The binder covers a strand of the YDG domain of ORTHRUS 2, an E3 ubiquitin-protein ligase from Arabidopsis thaliana, along with a neighbouring helix and loops. This surface mixes charged side chains, mostly basic, with aromatic rings.

Target sequence: VRNQGLLVGESWEDRLECRQWGAHFPHVAGIAGQSTYGAQSVALSGGYKDDEDHGEWFLYTGSGGRDLSGNKRTNKEQSFDQKFEKSNAALKLSCKLGYPVRVVRSHKEKRSAYAPEEGVRYDGVYRIEKCWRKVGVQGSFKVCRYLFVR

Starting minibinder, 94 residues: MTLEEILKELKNKEELEAFLDSDEGDEAVLKLIVEAKTKEEAKKAFERLKELLEKEEIYINPRGYFENLLSSLDDKKEVNRIMREFFPDYPEDQ

Predicted starting complex, target first:
Amino acid sequence: VRNQGLLVGESWEDRLECRQWGAHFPHVAGIAGQSTYGAQSVALSGGYKDDEDHGEWFLYTGSGGRDLSGNKRTNKEQSFDQKFEKSNAALKLSCKLGYPVRVVRSHKEKRSAYAPEEGVRYDGVYRIEKCWRKVGVQGSFKVCRYLFVR
Amino acid sequence: MTLEEILKELKNKEELEAFLDSDEGDEAVLKLIVEAKTKEEAKKAFERLKELLEKEEIYINPRGYFENLLSSLDDKKEVNRIMREFFPDYPEDQ
């Protein structure tokens, strides 16, 4: 019954409604998964400048590498390397095993021509074809990068 | 050069990345997949490639890699035969 309305291109006002329809379960986190069984979905929500969205494929950035100590609630600068641990390891496992990953795009991804104008949209299944670590666009620290391809 | 000969020369991450992004690399792996004398020889060489990549923290989807390499072949029955040989759970009707 829940899956009757989950179609590629379907939109919701927010990620909580997106979660209710099963496209992406975490309310805040960009990656849904566990290191032992893989990642099931990701959200493109503008969290990392390293993200590059080309529609039928995109480069996604792992989580972590940011110092949130002190007064900073949302620090967007990298202050140490990301590693293939936790959610990042879940994505790595889904890459190695060829698992499908549901992709949701949020209007909050301002640099993407493919983001919806408002709300959150389910954009179907991609696969992670390669992942690696590379010095990020901010210059000093490595990020985990994932090549998603429809 | 054969894939085995090429792999002996790849010493670091940069060379491995260049191999993956090159026409020569694609041709070497495609030749291995299509022309191997035995499937065990081909599988060993591919596993060696995966080992070298993972040592440098580069991870690939093996099925997707093969699908991309084989996409240039016109004979879909041959593509499916090769895919099922390397990936036993590959569906018959793709």

All structures and binding outcomes here are predictions, untested by experiment.

At the start, binder Tyr59 and Asn61 form backbone hydrogen bonds with target Cys131 and Glu129. Around them, binder Asp21, Glu54 and Glu57 form salt bridges with target Lys130, Lys96 and Arg133, respectively. Each design is made from and compared with the reference, the best design so far.

## Design 1

What happens on changing binder Ile60 to Arg and Gly64 to Tyr? Computed binding goes down sharply. In the reference, Ile60 on the binder's strand rests against target Lys130, and Gly64 in the fifth helix grazes target Glu129. Charge repulsion or crowding may be responsible, but the new binder cannot be placed reliably.

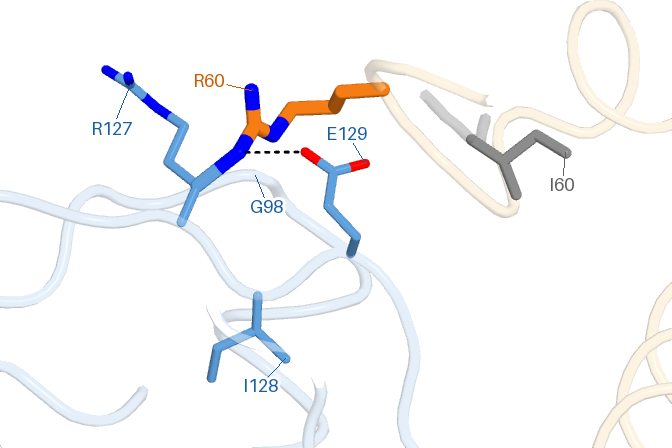
Ile60 to Arg near target Arg127 and Glu129, with the old binder overlaid on the new pose (old side chain gray, new orange, target residues blue). Here and below, any dashes link polar atoms that lie close in one sampled model; the discussion ignores those that don't recur across predictions.

## Design 2

How does the binder fare with Leu20 to Asn and Ile58 to Phe? Predicted affinity decreases. Position 20 only brushes target Lys130 either way, while strand position 58 shifts from target Lys130 to Trp132. Binder Tyr65 gains contact with target Glu129, but binder Lys13 and Asn61 lose their side-chain hydrogen bonds, perhaps because the larger ring disturbs the fit.

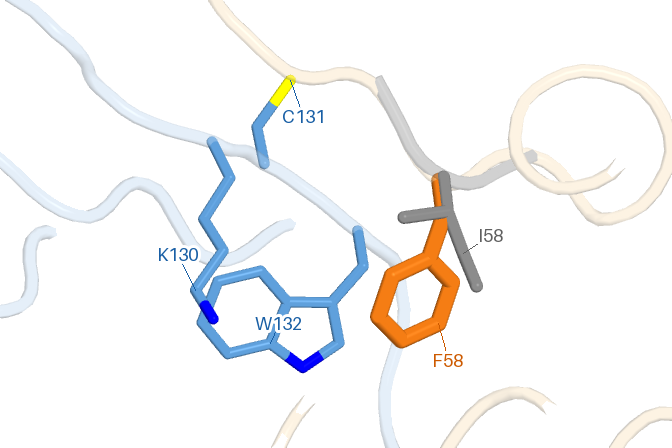
Ile58 to Phe beside target Lys130, Cys131 and Trp132.

## Design 3

What follows from binder Asp21 to Asn, Pro62 to Asp and Asn68 to Glu? A large predicted loss. Asn21 lacks the charge that pairs with target Lys130, while the other two positions have little or no target contact in the reference. With no dependable model of this complex, the cause stays open.

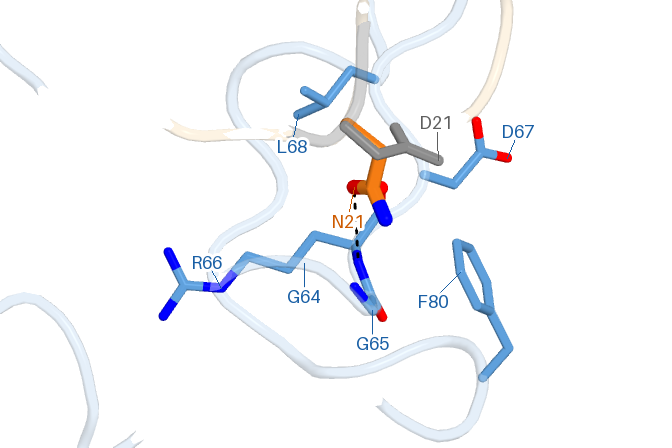
Asp21 to Asn near target Arg66 and Asp67, with the old binder overlaid.

## Design 4

And if binder Glu57 goes to Tyr and Tyr65 to His? The modelled interaction gets much weaker. Tyrosine cannot reproduce the salt bridge from loop residue Glu57 to target Arg133, and Tyr65 originally just skims target Glu129. The lost charge may matter, though the new arrangement is too uncertain to tell.

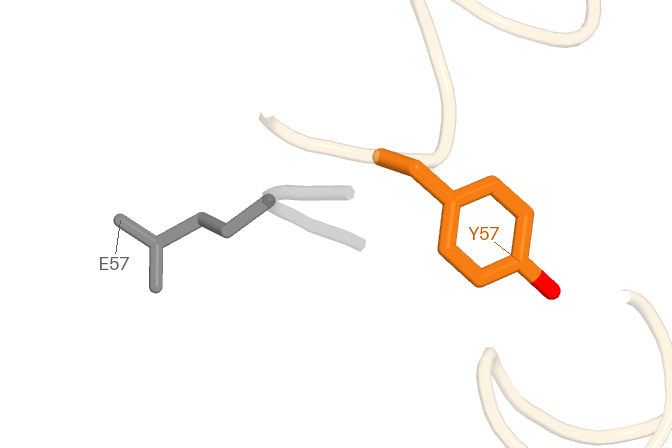
Glu57 to Tyr, with the old binder overlaid and no target residue close enough to draw.

## Design 5

What do binder Asp21 to Tyr, Ile60 to Tyr and Gly64 to His do together? The design is far inferior by the score. Rings replace both an acid and an aliphatic side chain that meet target Lys130, plausibly spoiling the fit there. No trustworthy binding mode emerges.

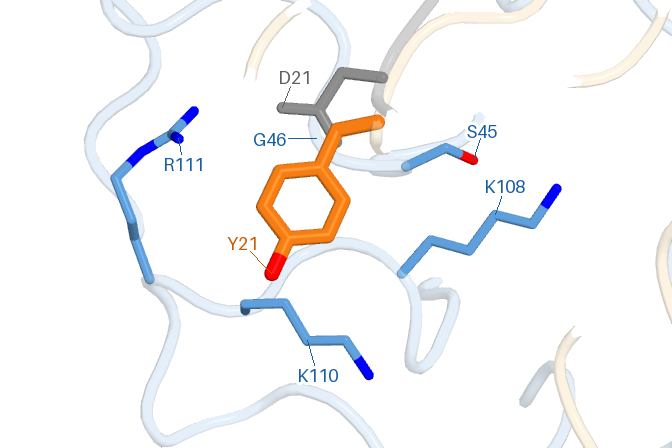
Asp21 to Tyr near target Lys108, Lys110 and Arg111, with the old binder overlaid.

## Design 6

Where do binder Leu20 to Thr, Glu57 to Gln and Asn61 to Met lead? Predicted affinity decreases steeply. Gln57 has no charge to offer target Arg133, and Met61 lacks the amide that hydrogen-bonds to target Glu129. Either could contribute, but the binder's position is unresolved.

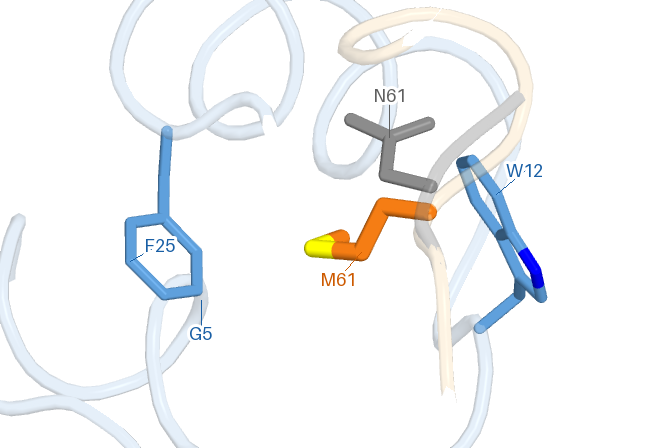
Asn61 to Met near target Trp12 and Phe25, with the old binder overlaid.

## Design 7

What comes of binder Glu17 to Leu and Thr38 to Asp? Computed binding goes up sharply, and this becomes the reference. Glu17, in the second helix, has no lasting target contact, whereas Leu17 lies against target Trp132. Loop position 38 stays out of the interface. Covering the indole ring with a hydrophobic side chain is the likely explanation, although the two changes are not tested separately.

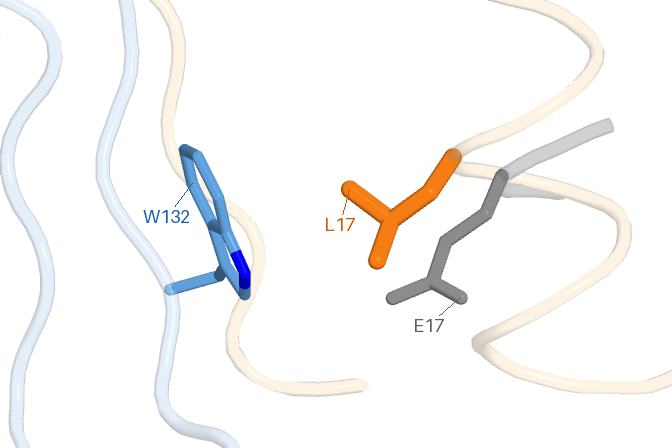
Glu17 to Leu beside target Trp132.

## Design 8

How do binder Lys13 to Gln and Asn68 to Arg compare with the reference? They bring a predicted gain, and both are carried forward. Gln13, in the second helix, keeps the hydrogen bond to the backbone of target Arg133, possibly with less repulsion from this basic patch. Arg68 only brushes target Glu129.

Elsewhere, binder Leu17 reaches target Lys130, binder Ile58 meets target Trp132, and binder Glu57 adds a backbone hydrogen bond with target Arg133. Binder Asn61 loses its side-chain hydrogen bond.

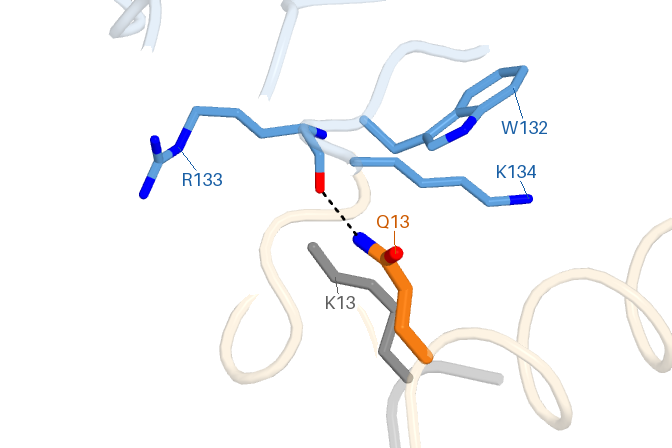
Lys13 to Gln beside target Trp132, Arg133 and Lys134.

## Design 9

What is the effect of binder Leu17 to Glu, Tyr59 to Trp and Arg68 to Asn? The modelled interaction gets much weaker. Position 17 trades its packing against target Lys130 and Trp132 for a salt bridge with target Lys134, and Asn68 loses touch with the target. Trp59 keeps the tyrosine's contacts with target Phe84, Lys92, Lys96 and Cys131, yet the salt bridges of binder Asp21 and Glu54 disappear, suggesting a shifted fit.

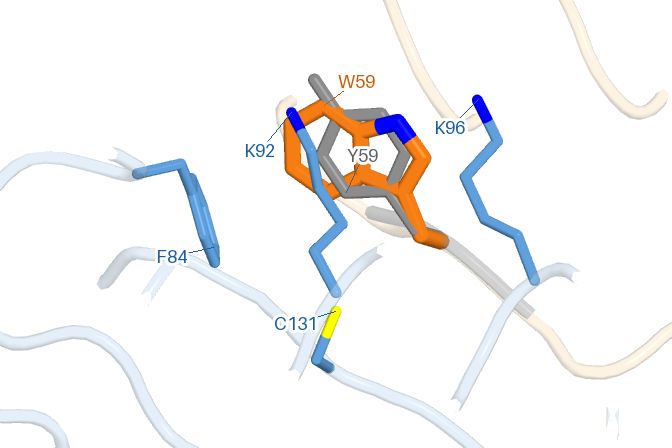
Tyr59 to Trp among target Phe84, Lys92, Lys96 and Cys131.

## Design 10

What about binder Leu17 to Trp with Ile60 to Arg? Computed binding goes down steeply. Leu17 originally covers target Lys130 and Trp132, and Ile60 sits lightly by target Lys96 and Lys130; the new contacts cannot be established. Both designs containing Arg60 lack a reliable placement, hinting that a long cation suits this site poorly.

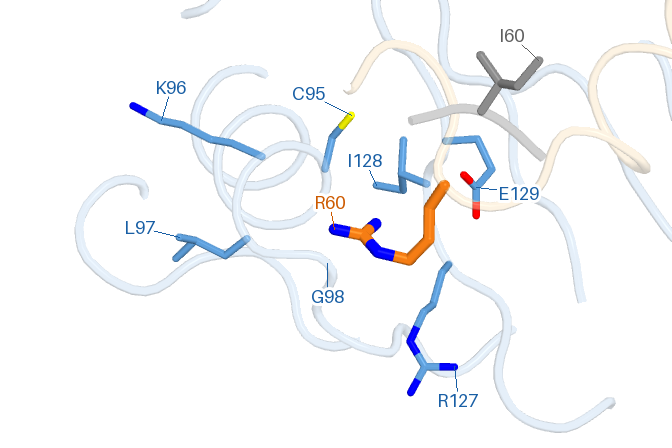
Ile60 to Arg near target Lys96, Arg127 and Glu129, with the old binder overlaid.

## Design 11

How does the binder respond to Gln13 to Ile and Pro62 to Tyr? With a large predicted loss. Isoleucine's side chain cannot hydrogen-bond to the backbone of target Arg133, and position 62 still only grazes target Lys96. Binder Leu17 also loses its packing and binder Asp21 its salt bridge, so Gln13 may help hold the second helix against the target.

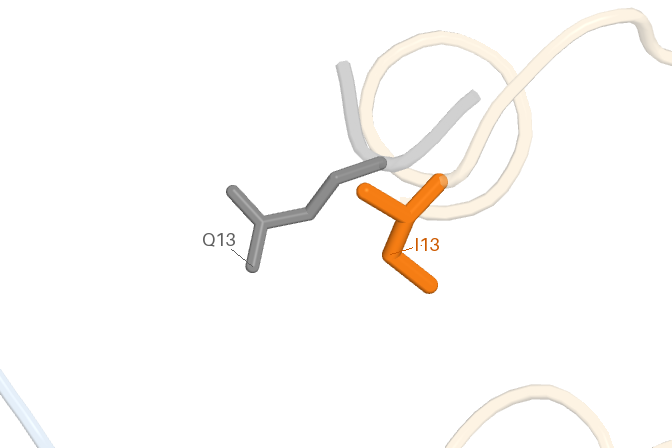
Gln13 to Ile, with the old binder overlaid and no target residue close enough to draw.

## Design 12

What results from binder Asp21 to Asn, Tyr59 to Phe and Ile60 to Gly? Predicted affinity is essentially unchanged, and the reference stays. Asn21 hydrogen-bonds to target Lys130 in place of the salt bridge. Phe59 retains target Phe84, Lys92 and Cys131 but not Lys96, and Gly60 keeps the isoleucine's light contacts. New interactions, including binder Gln13 against target Trp132, may offset losses such as binder Glu54's salt bridge.

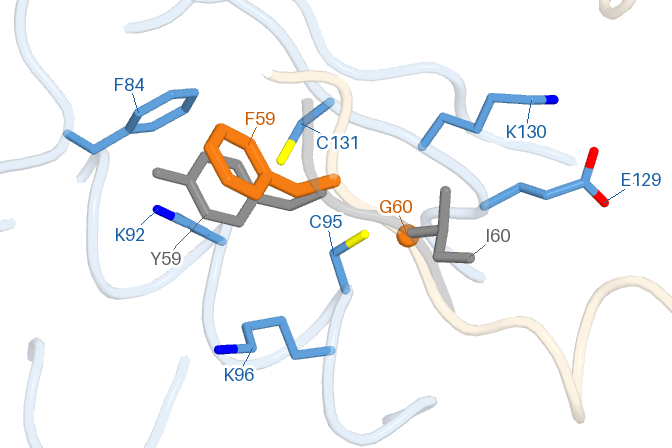
Tyr59 to Phe and Ile60 to Gly near target Phe84, Lys92, Lys96 and Cys131.

## Design 13

Where do binder Glu54 to Trp, Glu57 to Tyr and Tyr59 to Gln leave the design? Far inferior by the score. Trp54, in the fourth helix, leans on target Phe84 and Lys92, and Tyr57 stays against target Arg133, but both salt bridges are gone. Gln59 hydrogen-bonds to target Lys92 while leaving Phe84. Backbone pairing survives, so it apparently cannot make up for the altered side chains.

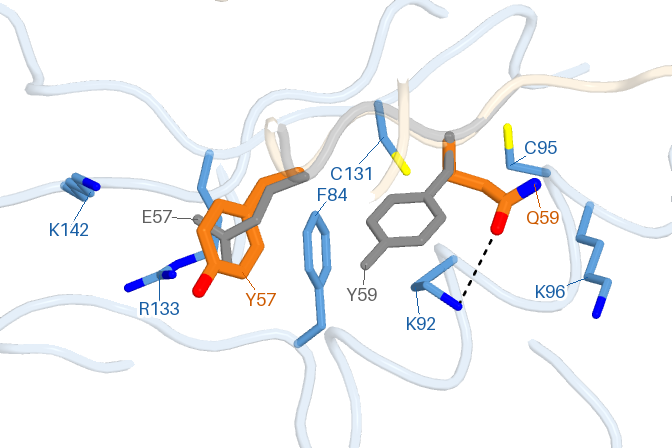
Tyr59 to Gln and Glu57 to Tyr near target Phe84, Lys92, Cys131 and Arg133.

## Design 14

What if binder Leu17 goes to Asp, Asp21 to Asn and Arg68 to Glu? Predicted affinity decreases. Asp17 takes over the salt bridge to target Lys130 from position 21, and Glu68 makes no stable contact. Target Trp132 loses its packing with binder positions 17 and 58, a probable cause of the decline.

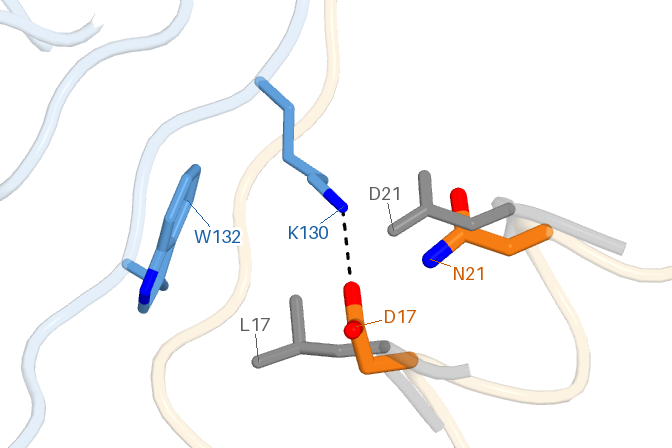
Leu17 to Asp and Asp21 to Asn beside target Lys130 and Trp132.

## Design 15

What do binder Leu17 to Glu and Arg68 to Asn do by themselves? The modelled interaction gets weaker. Glu17 again pairs with target Lys134, Asn68 sits clear of the target, and target Trp132 loses the same two partners. Design 9 differs only by Trp59 and falls further, which suggests that tryptophan is too bulky there.

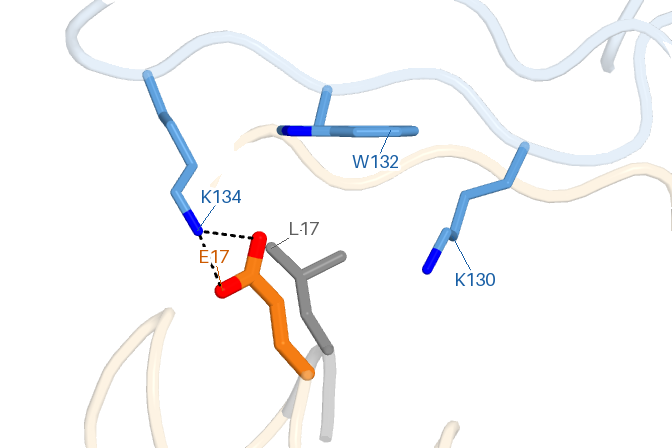
Leu17 to Glu beside target Lys130, Trp132 and Lys134.

## Design 16

What happens with binder Asp23 to Glu, Arg63 to Lys and Tyr65 to Arg? Computed binding goes up slightly, and all three are kept. Positions 23 and 63 make no lasting target contact before or after. Arg65, in the fifth helix, forms a salt bridge with target Glu129 where the reference's tyrosine has no steady partner, which may explain the small gain.

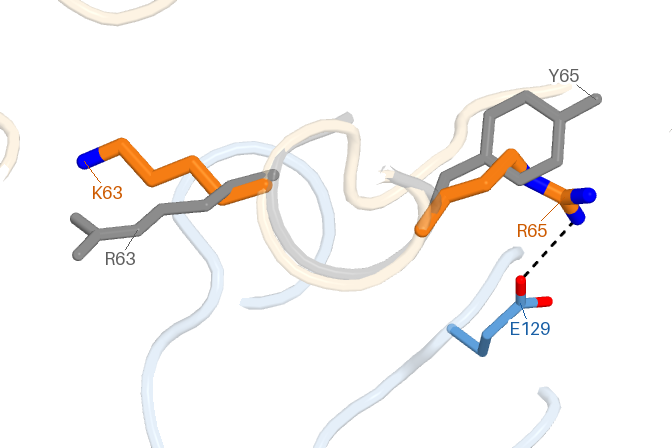
Tyr65 to Arg and Arg63 to Lys, with target Glu129.

## What the predictions favor

Design 16 is the best overall, far superior to the start by the score. It carries Lys13 to Gln, Glu17 to Leu, Asp23 to Glu, Thr38 to Asp, Arg63 to Lys, Tyr65 to Arg and Asn68 to Arg, and its interface is confidently predicted.

Final sequence: MTLEEILKELKNQEELLAFLDSEEGDEAVLKLIVEAKDKEEAKKAFERLKELLEKEEIYINPKGRFERLLSSLDDKKEVNRIMREFFPDYPEDQ

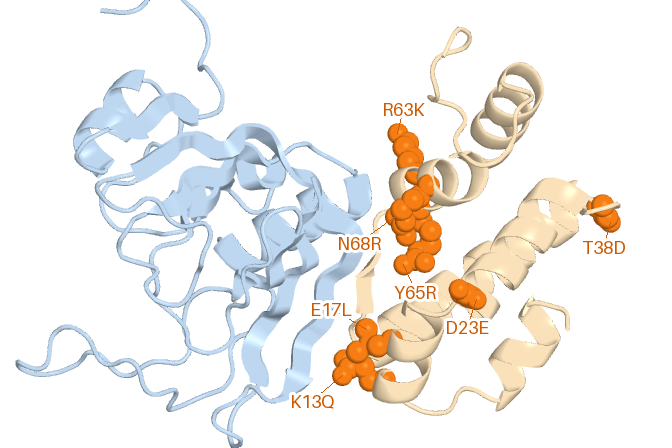
The final complex, with the target pale blue, the binder pale orange and side chains that differ from the start as orange spheres.

The predictions favor a binder whose backbone at positions 57, 59 and 61 pairs with target Arg133, Cys131 and Glu129. Binder position 59 suits Tyr, and apparently Phe, against target Phe84 and Lys92. Hydrophobic Leu17 and Ile58 on the binder cover target Trp132, while binder Gln13 hydrogen-bonds to the target's backbone.

Around this core, complementary charges are favored: acids at binder positions 21, 54 and 57 for target Lys130, Lys96 and the Arg133 and Lys142 pair, and arginines at binder positions 65 and 68 for target Glu129.

The predictions disfavor binders with an acid at 17, Ile at 13, Trp at 59, Arg or Tyr at 60, or no acid at 57. Most of these appear only alongside other changes, so their individual costs remain inferences.